The target is a PqqD family protein from Actinomycetes.

Target sequence: MTPDSVLVFPLNVRIRNYRGKILLGGYEHAFELSESATFMCRQIDGTRTVRDIGQVVAAEFDVDPQTATQDATELFTQLVVADVVTVKE

Starting minibinder sequence: PEDEEERRREEAERLREAFNEIAREEGFPEVRDVELRPLASGGVIVIIRMGNRILIAAHDSPEISEEEAREMMRRFLEFLREQ

All structures and outcomes here are computed predictions, and none comes from an assay.

What does the mutation D60Y do to the binder, whose loop residue Asp60 hydrogen-bonds to the target's Ser34 and Ser36? The modelled interface deteriorates sharply. Tyrosine only grazes Ser34, and the bonds vanish. A small carboxylate probably fits these serines as a bulky ring cannot, so the starting design stays.

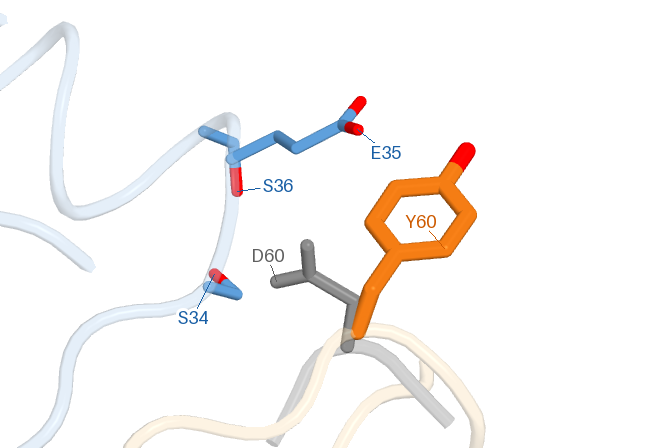
D60Y near the target's Ser34, Glu35 and Ser36, with the old side chain gray, the new one orange and target residues blue. Here and below, any dashes link polar atoms that lie close in one sampled model; the text goes by what most predictions agree on, which may be fewer bonds.

How does N52R fare, in a loop where asparagine brushes the target's Glu28 and His29? It is a predicted gain and becomes the best design so far. Arg52 forms a salt bridge with Glu28, likely helped by its reach and positive charge, and the binder's Arg53 bonds to that glutamate's backbone.

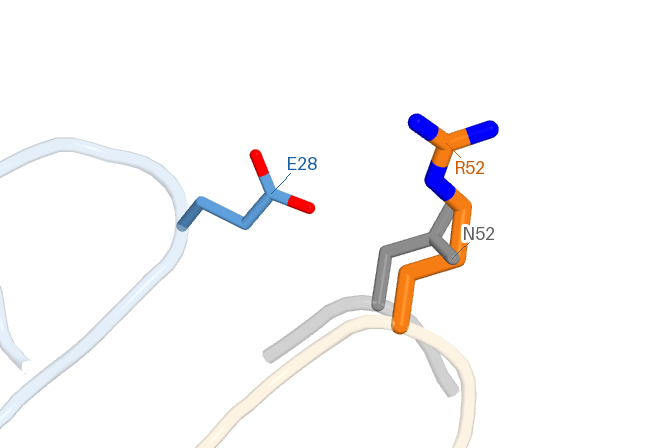
N52R beside the target's Glu28.

What if L39Y and F79A are added together? In the binder's first strand, Leu39 rests on the target's Asp71 and Glu74; in its second helix, Phe79 covers target residues Arg14, Arg16, Tyr18, Leu23, Leu24, Gly25 and Ala30. The calculation strongly disfavors the pair. Tyr39 touches Asp71 and Leu75, while Ala79 retains only Tyr18. Uncovering so broad a patch is the likelier cause, though neither mutation is tried alone.

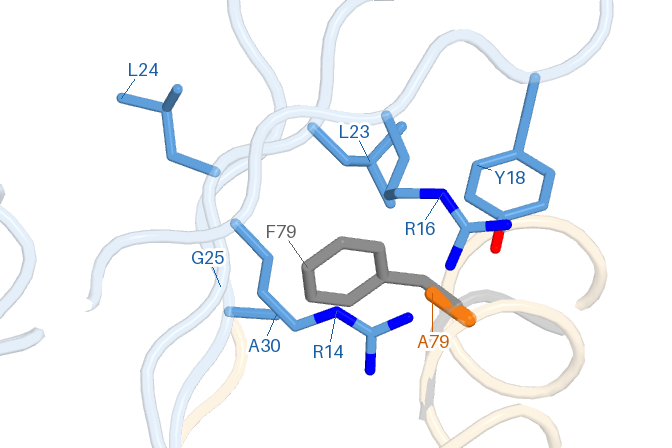
F79A with the target's Arg14, Arg16, Tyr18, Leu23, Leu24, Gly25 and Ala30.

What follows from A40L with F76A? The backbone of loop residue Ala40 bonds to the target's Asp71, and Phe76, in the second helix, lies against the target's Leu23, Ala30, Phe31 and Glu32. By the model, this design is far less likely to bind. Leu40 keeps the bond and adds the target's Thr67 and Gln70, but Ala76 scarcely reaches Ala30. The lost nonpolar packing may outweigh those additions.

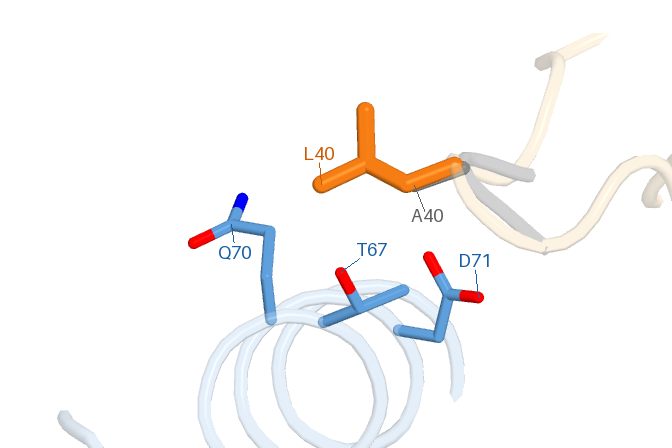
A40L near the target's Thr67, Gln70 and Asp71.

And F76S with E82L? Besides Phe76, this replaces Glu82 of the same helix, which forms a salt bridge with the target's Arg16 and a hydrogen bond with its Tyr18. The pair is expected to reduce affinity. Ser76 hardly meets the target's Leu23 and Ala30, while Leu82 leans on its partners without polar bonds. Either loss could contribute.

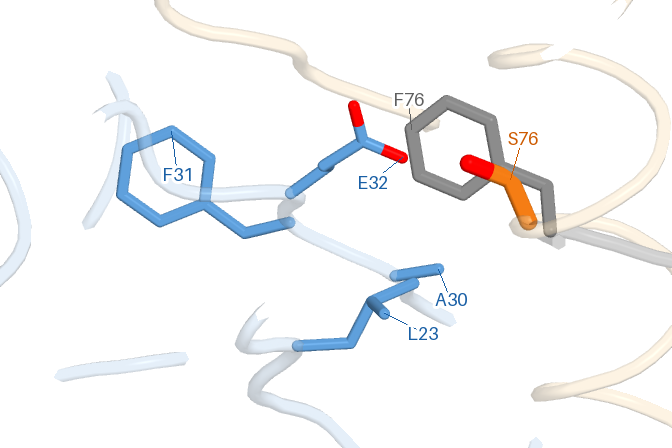
F76S facing the target's Leu23, Ala30, Phe31 and Glu32.

What about I54T, in the third strand? Isoleucine packs against the target's His29, and its backbone bonds to His29 and Ala30. The result is a predicted loss. Thr54 pairs with the backbone of the target's Glu28 and Ala30 but leaves His29, and the binder's Arg53 loses its bond to Glu28. This rearranged hydrogen bonding may explain the cost.

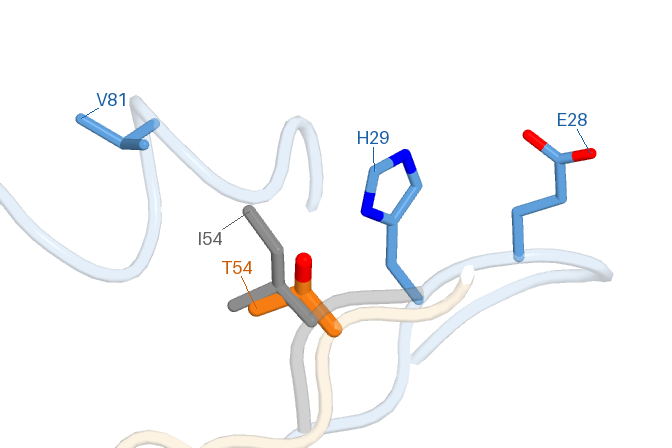
I54T near the target's Glu28, His29 and Val81.

What happens when E82S alone replaces the glutamate bonded to the target's Arg16 and Tyr18? The prediction holds level, and Glu82 stays. Serine hydrogen-bonds to the target's Arg14 instead, suggesting that the salt bridge is dispensable.

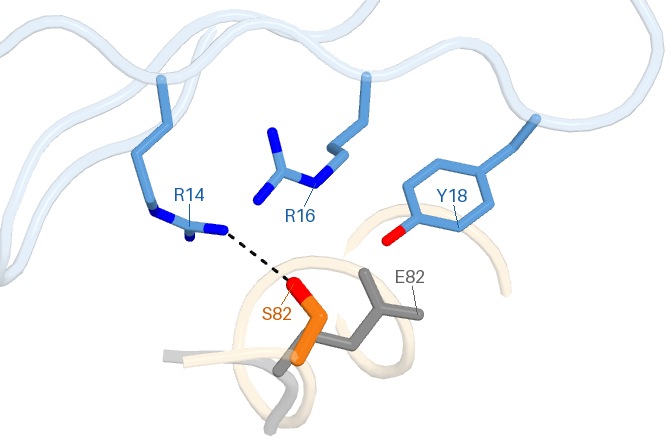
E82S with the target's Arg14, Arg16 and Tyr18.

How do R52D and A58V work together? Arg52 pairs with the target's Glu28, and Ala58, in the third strand, makes a backbone bond to its Glu32. The predicted loss is large. Asp52 finds no stable partner, while Val58 keeps the bond and adds the target's Leu33, Ala37 and Leu75. Putting an acid near Glu28 plausibly hurts, but valine could also crowd the interface.

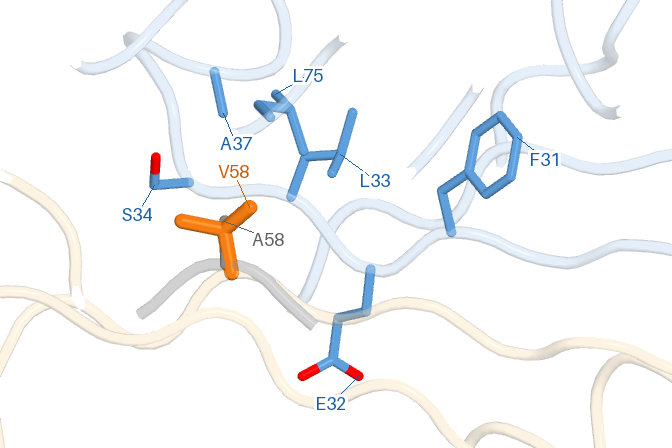
A58V among the target's Phe31, Glu32, Leu33, Ser34, Ala37 and Leu75.

What comes of L39F with I56H? Leu39 touches the target's Asp71 and Glu74, while third-strand Ile56 packs on its Phe31 and Gln78 and pairs with the backbone of Ala30 and Glu32. The modelled interface improves, and both mutations join N52R in the best design so far. Phe39 extends to the target's Leu75; His56 keeps the pairing and Phe31, trading Gln78 for Ala82. The rings may fill this surface better, though the credit cannot be divided.

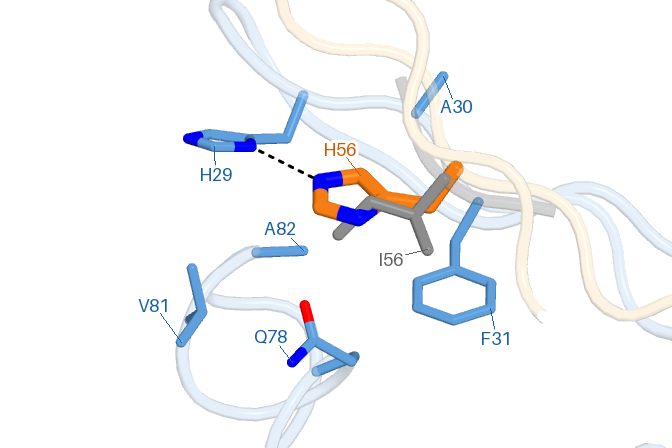
I56H with the target's His29, Ala30, Phe31, Gln78, Val81 and Ala82.

What is the effect of M72V and F76L, both in the second helix? Met72 grazes the target's Glu32, and Phe76 covers its Leu23, Ala30, Phe31 and Glu32. Predicted binding is about unchanged, and neither is kept. Val72 settles against Glu32 and Leu76 holds all but Leu23, so a sizeable aliphatic side chain seems adequate here.

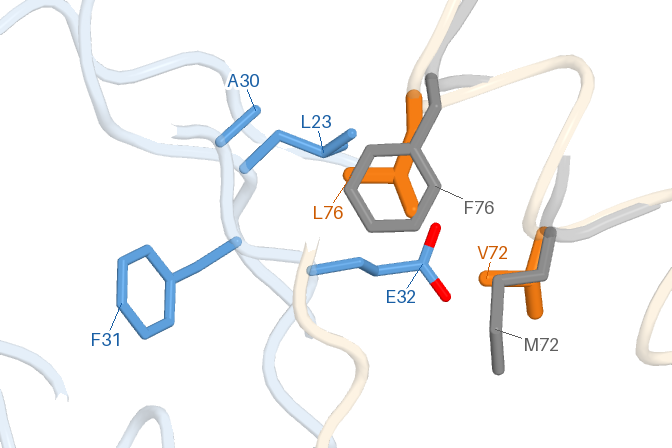
F76L and M72V near the target's Leu23, Ala30, Phe31 and Glu32.

What about R75E with E78S, along the same helix? Both old residues touch the target's Tyr18, and Arg75 also meets its Lys21 and forms a salt bridge with its Glu32. The calculation disfavors this design. Glu75 retains only Tyr18, while Ser78 bonds to the target's Arg16. Reversing the charge next to Glu32 is a plausible cause.

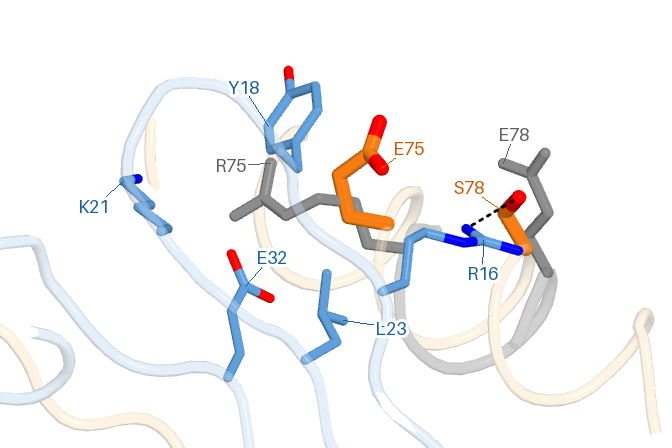
R75E and E78S with the target's Arg16, Tyr18, Lys21, Leu23 and Glu32.

How does the binder respond to I45V and R53Q? Second-strand Ile45 lies on the target's Glu74 and Gln78, and third-strand Arg53 now only skims its Tyr27 and Glu28. The model sees little difference, so the pair is set aside. Val45 gives up Glu74 while Gln53 bonds to the backbone of Tyr27, small changes that may offset each other.

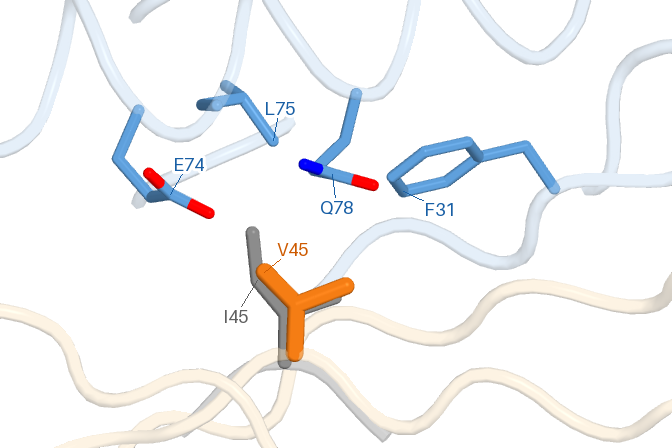
I45V near the target's Phe31, Glu74, Leu75 and Gln78.

What does I54T do in this background, where Ile54 packs on the target's His29 and pairs with the backbone of Glu28 and Ala30? The calculation is indifferent, and isoleucine stays. Threonine keeps both bonds and sheds only the packing. The hydrogen bonds it disrupted earlier are already absent, which may be why it is now tolerated.

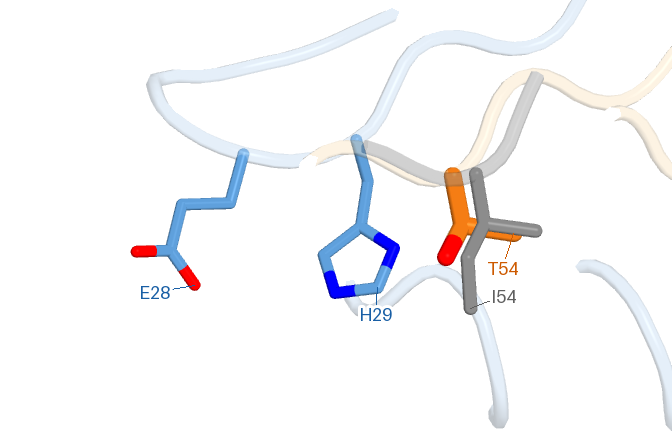
I54T beside the target's Glu28 and His29.

What of E78D, which shortens a helix residue resting on the target's Tyr18? Expected affinity is much the same, and Glu78 remains. Aspartate still reaches the ring, so the extra length appears unnecessary.

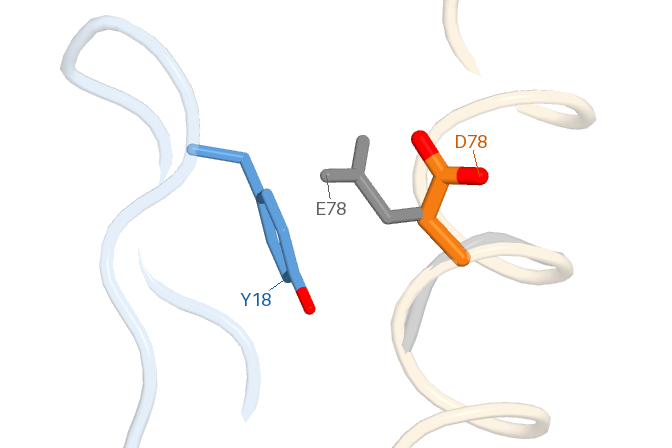
E78D beside the target's Tyr18.

How do F39W and F76Y fare? Phe39 touches the target's Asp71, Glu74 and Leu75, and Phe76 its Leu23, Ala30, Phe31 and Glu32. This design is less likely to bind, by the model. Trp39 gives up Glu74 but reaches the target's Ser36, Ala37 and Met40, while Tyr76 keeps only Ala30 and the binder's Ile45 loses its packing. The larger rings may shift the binder out of its close fit.

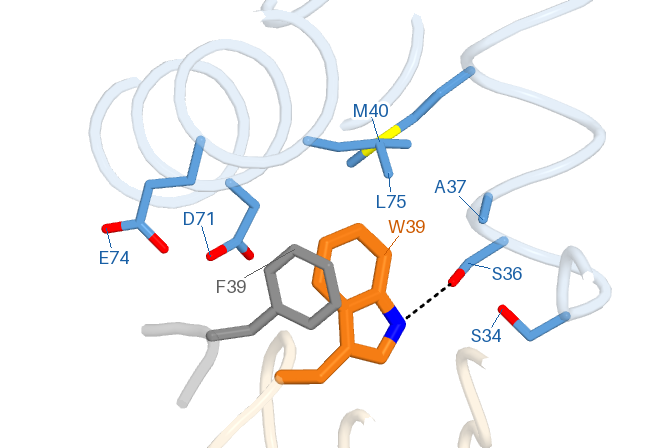
F39W among the target's Ser34, Ser36, Ala37, Met40, Asp71, Glu74 and Leu75.

What does R16L change in the binder's first helix, where arginine has no lasting contact with the target? The modelled interface is essentially unaffected, and the mutation is not kept. Leucine makes no lasting contact either, as fits a position away from the interface.

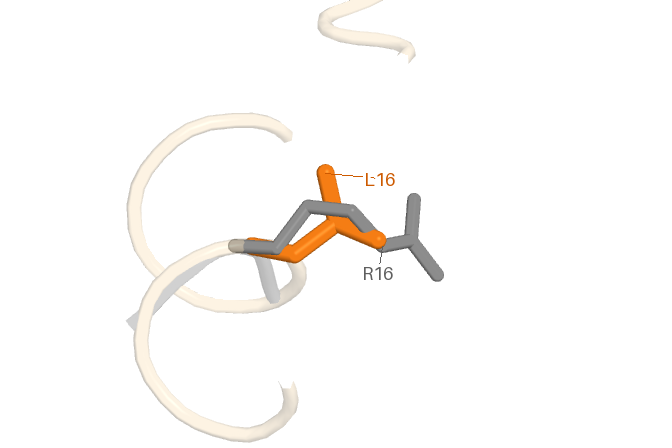
R16L, with no target residue close enough to be drawn.

The best design overall carries L39F, N52R and I56H, and is favored over the start, with a confidently predicted interface.

Its sequence: PEDEEERRREEAERLREAFNEIAREEGFPEVRDVELRPFASGGVIVIIRMGRRILHAAHDSPEISEEEAREMMRRFLEFLREQ

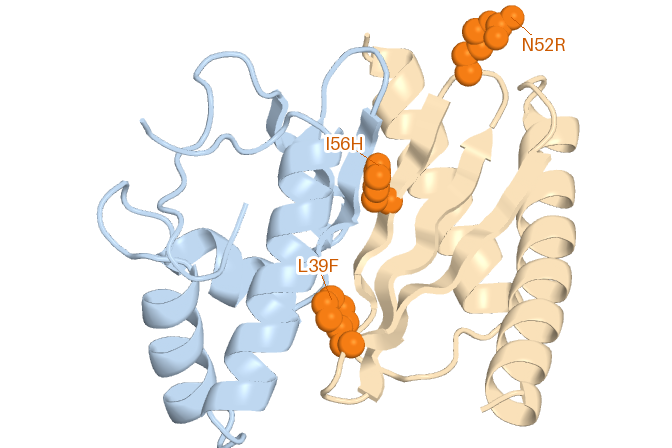
The whole final complex, with the target pale blue, the binder pale orange and side chains that differ from the start as orange spheres.

The predictions favor a binder that pairs the backbone of residues 54, 56 and 58 with the target's Glu28, Ala30 and Glu32, with nonpolar bulk alongside. That means Phe79 over the patch around the target's Tyr18 and Leu23, and phenylalanine or perhaps leucine at 76. Phe39, against the target's Leu75, and His56, against its Phe31, are favored as a pair.

Among polar residues, they favor Asp60 at the target's Ser34 and Ser36, and arginine at 52 and 75, near its Glu28 and Glu32, although the Arg52 salt bridge does not persist in the final model. Binder positions 16, 78 and 82 tolerate some change, while tolerance at 54 depends on context.

The calculations argue against tyrosine at 60. On the evidence of paired mutations only, they also discourage small residues at 76 or 79, acids at 52 or 75, and tryptophan at 39 combined with tyrosine at 76.